# A nanobody against a DUF6471 domain-containing protein

The surface this nanobody covers is a largely helical strip of a DUF6471 domain-containing protein from Geobacteraceae, where small and hydrophobic side chains lie among charged ones. All structures and binding effects described here come from computation rather than experiment.

Target sequence: MATDRSNKLTPEAEFNAKAKGILKAELALRGIGHQELADRLSSSGLETTKASVDCKLSRGSFGAGFFLQCLRVIGCEKIEINSIGKLEGV

Starting nanobody: QVQLQESGGGLVQAGGSLRLSCAASGSLSRFSTLGWYRQAPGKQRELVAVIVNTVPRYADSVKGRFTISRDNAKNTVYLQMDSLRPEDTAVYYCNAETDGKYSESYWGQGTQVTVSS

This is the structural model for those sequences.
Amino acid sequence: MATDRSNKLTPEAEFNAKAKGILKAELALRGIGHQELADRLSSSGLETTKASVDCKLSRGSFGAGFFLQCLRVIGCEKIEINSIGKLEGV
Amino acid sequence: QVQLQESGGGLVQAGGSLRLSCAASGSLSRFSTLGWYRQAPGKQRELVAVIVNTVPRYADSVKGRFTISRDNAKNTVYLQMDSLRPEDTAVYYCNAETDGKYSESYWGQGTQVTVSS
Repeated sequence: MATDRSNKLTPEAEFNAKAKGILKAELALRGIGHQELADRLSSSGLETTKASVDCKLSRGSFGAGFFLQCLRVIGCEKIEINSIGKLEGV
Repeated sequence: QVQLQESGGGLVQAGGSLRLSCAASGSLSRFSTLGWYRQAPGKQRELVAVIVNTVPRYADSVKGRFTISRDNAKNTVYLQMDSLRPEDTAVYYCNAETDGKYSESYWGQGTQVTVSS
């Protein structure tokens, strides 16, 4: 019986996709493009390029450190983890 | 392939309300991100409301006035718009995106909302 197999995302990949979705949404709500994000990250001490940001946001497999740095430089002070979402949207 | 169709737009006086609907031709449960964008004449399209992993988020310009929701049984996303202002005048677009390694993004054709003062 396959529980985390082939045609389904692994638990890790599912949460990578969730983190990608959160970051993309917060960028879009603020009108911040990937070039501007790369500029802000570089100014904050994480030297990077638009191409690197594009790749990371496309894959969604960036580390927690990168995620938190992105949230900080765009001014996102809190995110909501869906702790009660078992019944929401179902 | 999923098709999205918006409805519920129209002309309303300032202070009024409208509810937009976005009907999907397939199951909405496969989408982790559902959103409403708007574009006023001469302006860039902007995200106004989104559900990400069941959590609703809003642009500052609409917080407290707009509510996004989804009904998976009806394959429909809603945007309840209250306390409408003339600056809310725009074409409103529904957007749906799958999660996963190769996300897919779908757009509706838009519905006009006009708020008269």

Numbering runs sequentially along each chain, following no antibody scheme. Initially, the binder's framework Leu47 rests on target Ala28 and Leu29, CDR2 lies along the helix from target Lys18 to Leu29, and CDR3 meets target Ala17, Lys20 and Lys24. Each design makes substitutions in the reference, the best binder so far, and is compared with it.

## Design 1: R57Q and K101Q

The binder's Arg57 (CDR2) forms a salt bridge with target Glu26 and lies against Leu29, near the like-charged Arg30. Its Lys101 (CDR3) grazes target Lys20 and Ser58. Do R57Q and K101Q make the binder less effective?

Prediction: Yes, far less effective. No reliable pose emerges. Neutral glutamine cannot keep the salt bridge, a plausible cause, though Lys101 changes too.

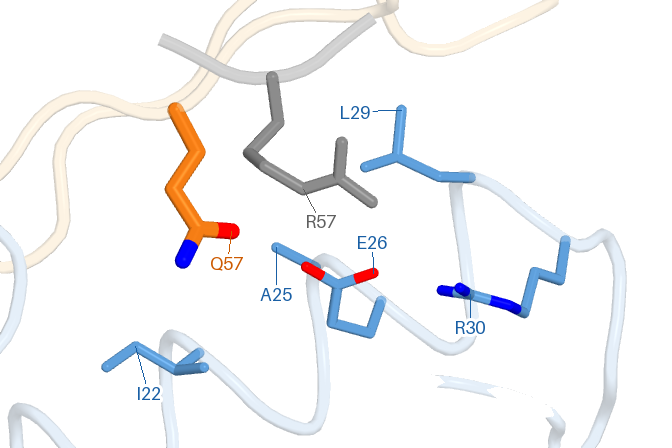
R57Q near target Glu26, Leu29 and Arg30, with the old side chain gray, the new one orange and target residues blue. The close-ups each come from a single predicted structure, whose polar contacts are dashed; the discussion ignores those that don't recur across predictions.

## Design 2: R57E, G100E and K101M

Besides Arg57 and Lys101, this design changes CDR3's Gly100, whose backbone hydrogen-bonds to target Lys20. Do R57E, G100E and K101M reduce affinity?

Prediction: Yes, affinity seems to fall sharply. The binding mode is again uncertain. Glutamate at 57 would face target Glu26, so repulsion may contribute.

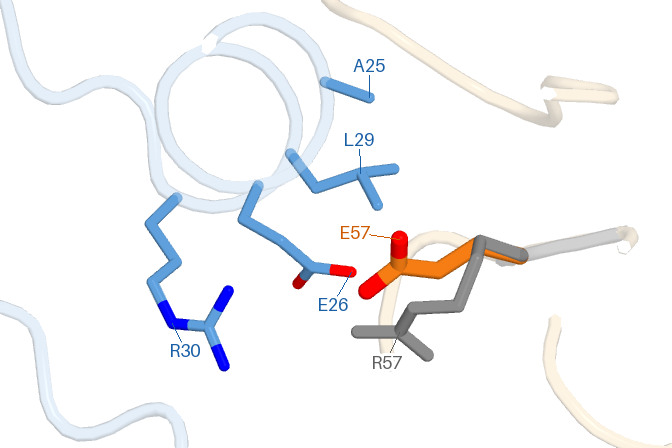
R57E, overlaid on the reference pose, near target Glu26, Leu29 and Arg30.

## Design 3: S32N and D99W

Ser32 (CDR1) has no stable target contact, while Asp99 (CDR3) rests on target Ala17. Is the S32N, D99W variant a poorer binder than the reference?

Prediction: No, it is a better binder. Asn32 brushes target Ala17 and Lys18, and Trp99 covers Lys20, Gly21 and Lys24. A broad ring probably suits the flat patch around that glycine, although the binder's Gly100 loses its hydrogen bond. Both substitutions carry forward.

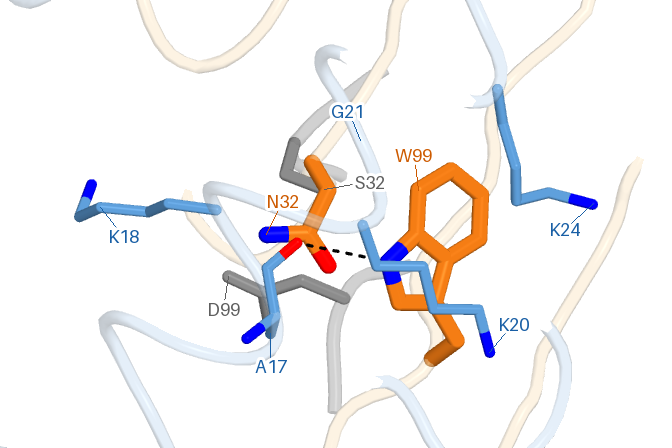
D99W and S32N beside target Ala17, Lys18, Lys20, Gly21 and Lys24.

## Design 4: W99E and G100D

Trp99 covers target Lys20, Gly21 and Lys24, and Gly100 now skims target Leu9. Do W99E and G100D affect binding at all?

Prediction: Yes, they strengthen it. Glu99 keeps those contacts, adds target Ala17 and forms salt bridges with Lys20 and Lys24, while Asp100 settles against target Leu9. Charge complementarity is a likely reason. This becomes the reference.

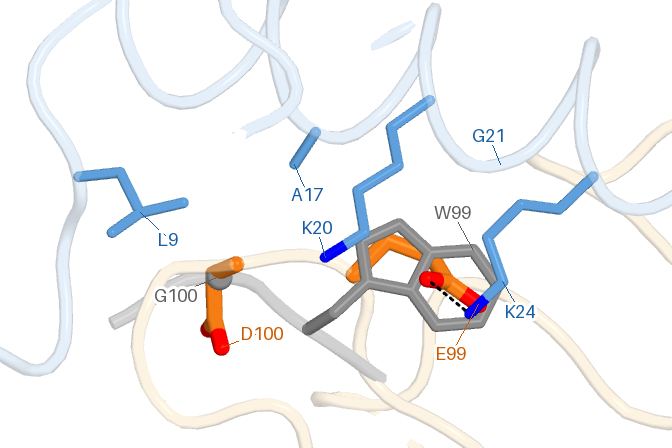
W99E and G100D beside target Leu9, Lys20 and Lys24.

## Design 5: E97G and Y102I

In CDR3, Glu97 forms a salt bridge with target Lys24, and Tyr102 makes no lasting contact. True or false: E97G with Y102I costs binding.

Prediction: True, much binding is lost. No dependable pose is found. Glycine removes the charge and may loosen the loop, which Tyr102 might also support.

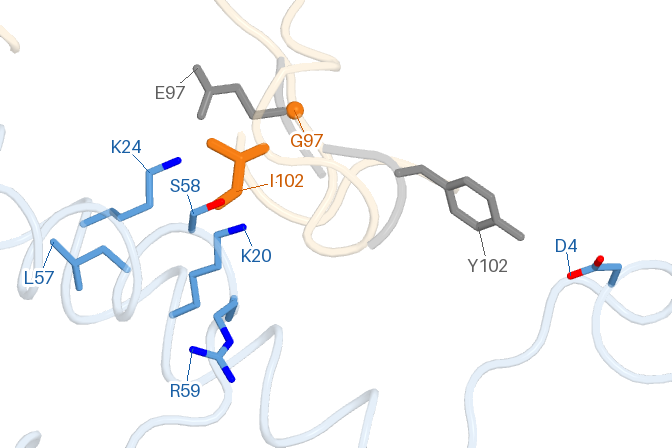
Y102I and E97G, overlaid on the reference pose, near target Lys20 and Lys24.

## Design 6: T54D and E97A

Thr54 (CDR2) lightly touches target Asn82 and Ser83, while Glu97 pairs with target Lys24. Would ordering T54D with E97A mean accepting weaker binding?

Prediction: Yes, binding suffers. The nanobody adopts a different pose, with Asp54 grazing target Lys18 and Ala97 making no regular contact. The salt bridge may help orient this reference.

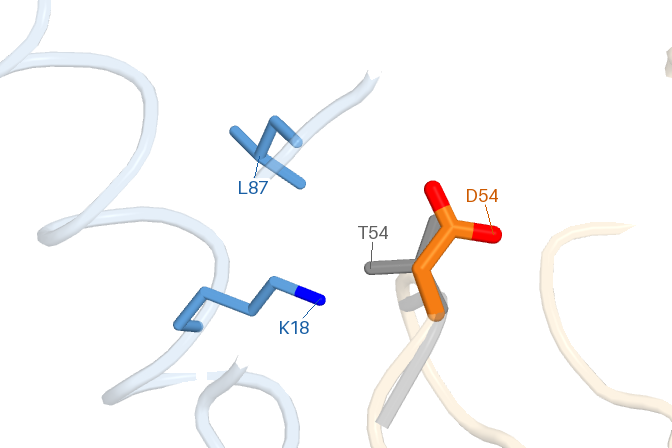
T54D near target Lys18 and Leu87, with the old binder overlaid on the new pose.

## Design 7: N53D and E99D

Asn53 (CDR2) lies against target Lys18 and hydrogen-bonds to its backbone. Glu99 bridges target Lys20 and Lys24. Do N53D and E99D make the binder less effective?

Prediction: Yes, much less effective. The binder has no convincing placement. Aspartate at 53 lacks asparagine's hydrogen-bond donor, and at 99 it may be too short to span the lysines.

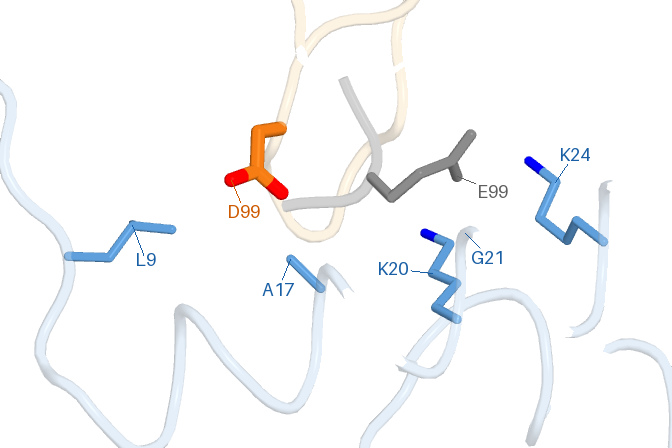
E99D, overlaid on the reference pose, near target Lys20 and Lys24.

## Design 8: D100E and Y102D

Asp100 rests on target Leu9, while Tyr102 has no consistent partner. Do D100E and Y102D reduce affinity?

Prediction: Yes, affinity seems to decrease. Neither new residue holds a target contact. Losing the Leu9 contact may matter, and the added negative charge apparently finds no partner.

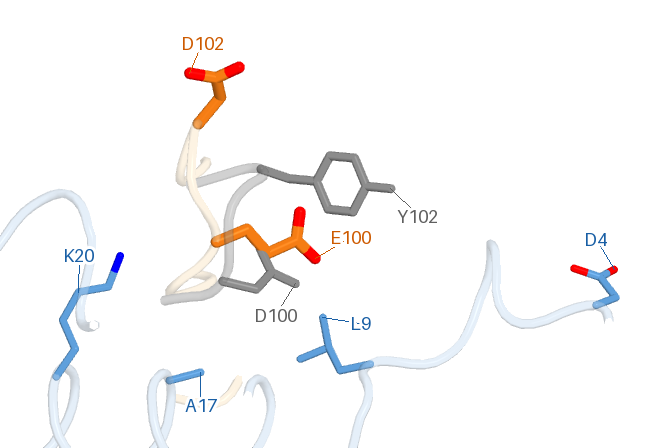
D100E and Y102D near target Asp4, Leu9 and Lys20.

## Design 9: T33N, E99Y and D100G

Thr33 (CDR1) just reaches target Gly21, Glu99 bridges target Lys20 and Lys24, and Asp100 meets target Leu9. Is the T33N, E99Y, D100G variant a poorer binder?

Prediction: No, it binds better. Asn33 sits against target Gly21 and hydrogen-bonds to its backbone, Tyr99 covers target Ala17, Lys20, Gly21 and Lys24, and Asn32 closes onto target Ala17. Gly100 only skims target Leu9, Val52 leaves target Gly21, and the salt bridges from positions 97 and 99 disappear. A closer fit to the helix seems to outweigh those losses. All three substitutions enter the reference.

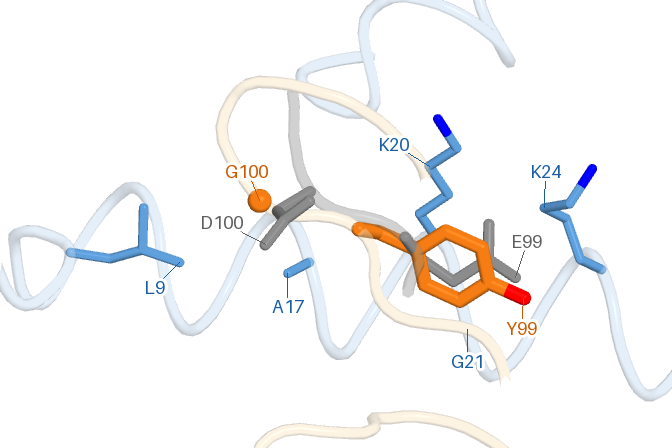
E99Y and D100G beside target Leu9, Ala17, Lys20, Gly21 and Lys24.

## Design 10: R57M and Y99E

Arg57 pairs with target Glu26, and Tyr99 covers the patch around target Gly21. Do R57M and Y99E affect binding at all?

Prediction: Yes, they weaken it greatly. Met57 touches target Glu26 and Leu29 without a salt bridge. Glu99 bridges target Lys20 and Lys24 again, but the binder's Asn32, Asn33 and Val52 lose packing. Since glutamate at 99 was tolerated earlier, the missing arginine is the stronger suspect.

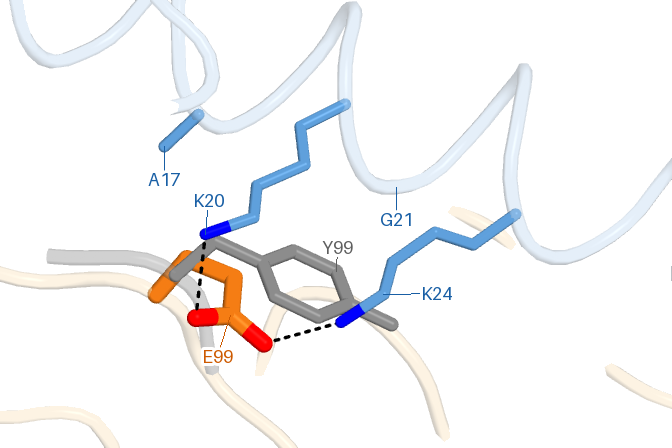
Y99E beside target Ala17, Lys20, Gly21 and Lys24.

## Design 11: N32D, N33T and T54D

Asn32 rests on target Ala17, while Asn33 and Thr54 hydrogen-bond to the backbones of target Gly21 and Ser83, respectively. True or false: N32D, N33T and T54D cost binding.

Prediction: True, some binding is lost. Only glancing contacts remain at these positions: Asp32 with target Ala17 and Lys18, Thr33 with Gly21, and Asp54 with Asn82 and Lys86. The vanished hydrogen bonds probably contribute.

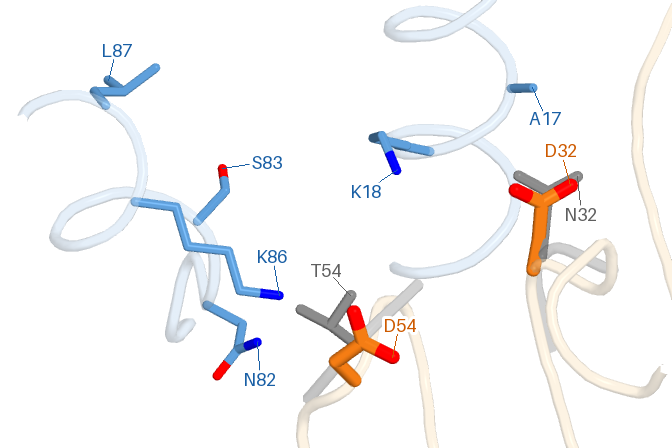
T54D and N32D near target Ala17, Lys18, Asn82, Ser83 and Lys86.

## Design 12: N32L, Y58M and Y102W

Asn32 meets target Ala17, Tyr58 (CDR2) brushes target Leu29, and Tyr102 has no steady partner. Would ordering N32L, Y58M and Y102W hurt binding?

Prediction: Yes, binding suffers badly. The new residues' contacts resemble the old, yet the pose shifts. Glu97 regains target Lys24, but Asn53 loses its hydrogen bond, Val52 leaves target Ala25 and Tyr99 leaves Lys24. The contacts do not reveal which substitution causes the shift.

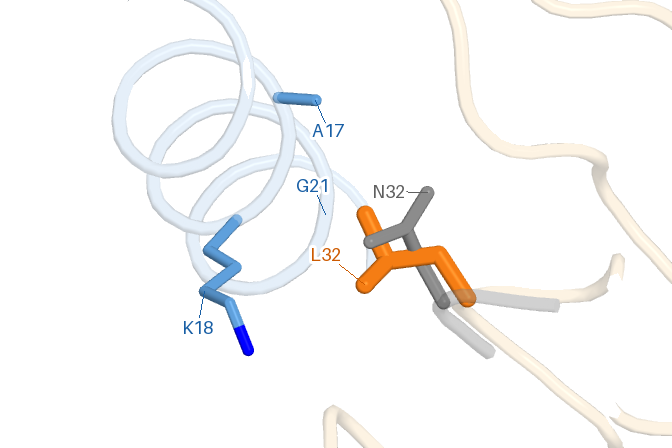
N32L beside target Ala17, Lys18 and Gly21.

## Design 13: N32D, N33W and V55H

Asn32 and Asn33 hold target Ala17 and Gly21, and Val55 (CDR2) lies against target Glu80 and Ser83. Do N32D, N33W and V55H make the binder less effective?

Prediction: Yes, less effective. His55 keeps valine's partners, but Asp32 disengages and Trp33 lies on target Lys24 and Ala25 without the hydrogen bond. Its bulk may displace Val52, which trades target Ile22 and Ala25 for Gly21.

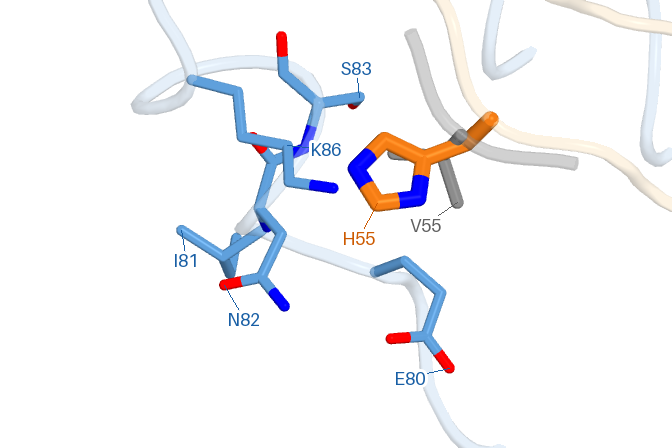
V55H beside target Glu80, Asn82 and Ser83.

## Design 14: N53I and P56H

Asn53 hydrogen-bonds to the backbone of target Lys18, while Pro56 (CDR2) makes no regular contact. Do N53I and P56H reduce affinity?

Prediction: Yes, affinity seems to drop. Ile53 still touches target Lys18, but its side chain cannot hydrogen-bond, and His56 finds no partner. Asn32 and Val52 lose target Ala17 and Ala25. Removing proline may also relax the loop.

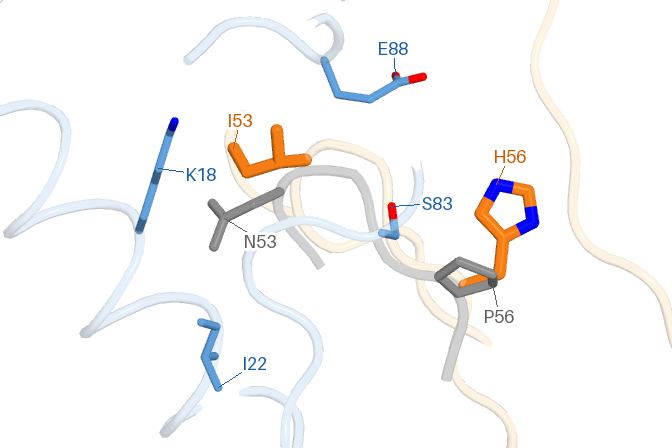
N53I and P56H near target Lys18, Ile22 and Ser83.

## Design 15: N32W and A59M

Asn32 rests on target Ala17, and Ala59 (CDR2) grazes target Leu29. Is the N32W, A59M variant a poorer binder?

Prediction: Yes, a far poorer binder. Met59 still only grazes Leu29, while Trp32 spreads over target Glu14, Ala17 and Lys18. The pose shifts: Asn53 gains target Ser83 but loses its hydrogen bond, and Asn33 and Val52 lose packing. The large ring may lever the binder out of position.

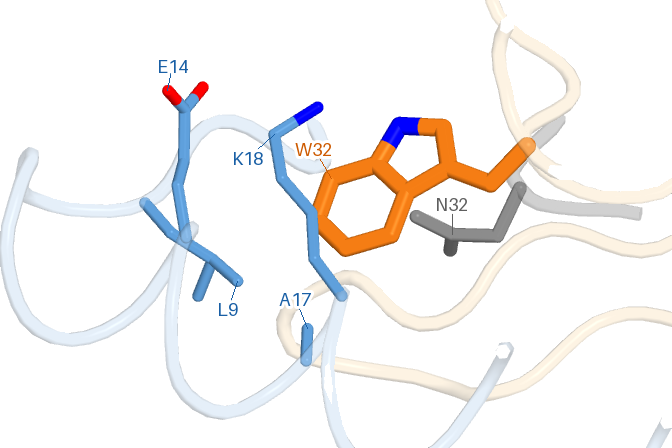
N32W beside target Glu14, Ala17 and Lys18.

## Design 16: N33L and V55L

Asn33 hydrogen-bonds to target Gly21, and Val55 meets target Glu80 and Ser83. Do N33L and V55L affect binding at all?

Prediction: Yes, they weaken it markedly. The leucines keep the same neighbors, but the hydrogen bond goes and the pose shifts. New polar contacts from Asn32, Glu97 and Gly100 apparently cannot offset this, or the lost packing on target Ala17, Lys20 and Ala25.

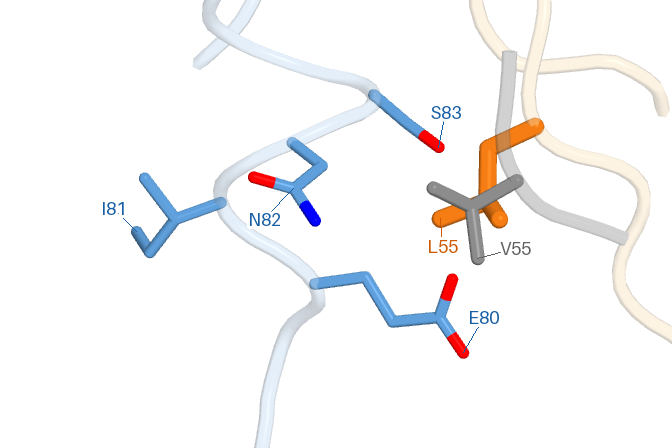
V55L beside target Glu80, Asn82 and Ser83.

## Design 17: N32I and V52I

Asn32 touches target Ala17, and Val52 (CDR2) fits against target Ile22 and Ala25. True or false: N32I with V52I costs binding.

Prediction: True, binding declines. Ile32 moves to target Lys18, while Ile52 keeps valine's partners. Such modest contact changes leave the cause unclear.

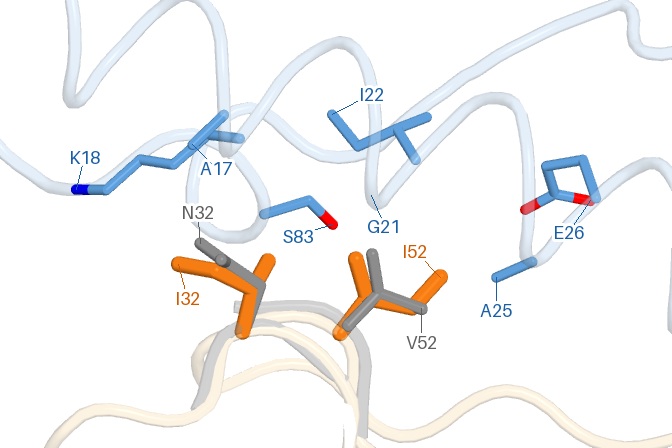
V52I and N32I near target Ala17, Lys18, Ile22 and Ala25.

## Design 18: Y99K and G100R

Tyr99 covers target Ala17, Lys20, Gly21 and Lys24, and Gly100 skims target Leu9. Would ordering Y99K with G100R hurt binding?

Prediction: Yes, binding suffers. Lys99 merely brushes target Leu9 and Ala17, and Arg100 brushes Lys20. Asn32 and Glu97 gain polar contacts, while Val52 trades target Ala25 for Gly21. Lost ring packing and repulsion from the target's lysines are likely causes.

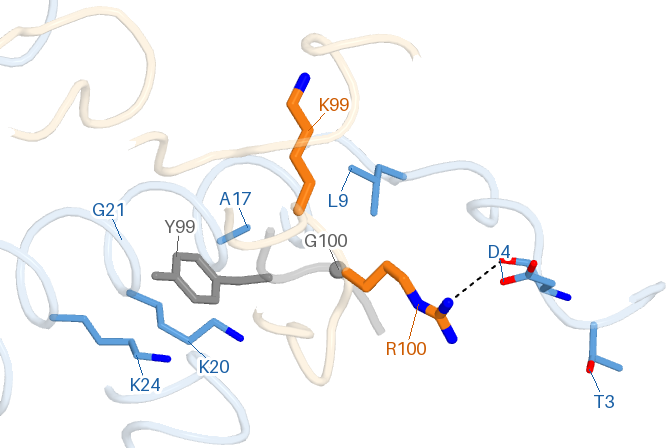
Y99K and G100R near target Leu9, Ala17, Lys20 and Lys24.

## What this target wants from a binder

The best overall is Design 9, which differs from the start by S32N, T33N and D99Y. It has a confidently modelled interface and is predicted to bind far better.

Final nanobody: QVQLQESGGGLVQAGGSLRLSCAASGSLSRFNNLGWYRQAPGKQRELVAVIVNTVPRYADSVKGRFTISRDNAKNTVYLQMDSLRPEDTAVYYCNAETYGKYSESYWGQGTQVTVSS

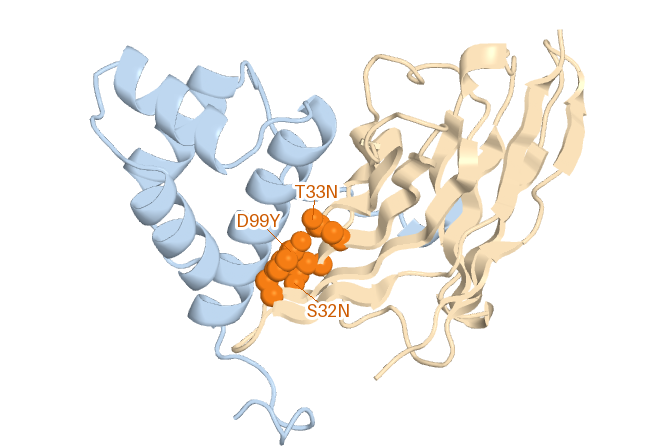
The final complex, with the target pale blue, the binder pale orange and side chains that differ from the start as orange spheres.

Substitutions always come in groups, so individual preferences remain inferences. The predictions favor compact polar side chains that reach the target's backbone: Asn33 to Gly21, Asn53 to Lys18 and Thr54 to Ser83. They also favor Asn32 against target Ala17, and Arg57 opposite target Glu26.

At binder position 99, the preferred design lays tyrosine across the target's Gly21 patch, though glutamate offers a charge-pairing alternative. Nearby, the binder's Ser103 hydrogen-bonds to target Lys20. Hydrophobic support comes from Leu47 and Val50 on target Leu29, Val52 on target Ile22 and Ala25, and Val55 on target Glu80 and Ser83.

The predictions discourage replacing Arg57, putting large or hydrophobic side chains at 32 and 33, and placing positive charges at 99 and 100. Added contacts appear to help little when they come with a shifted pose or pull the binder's Val52 off target Ala25.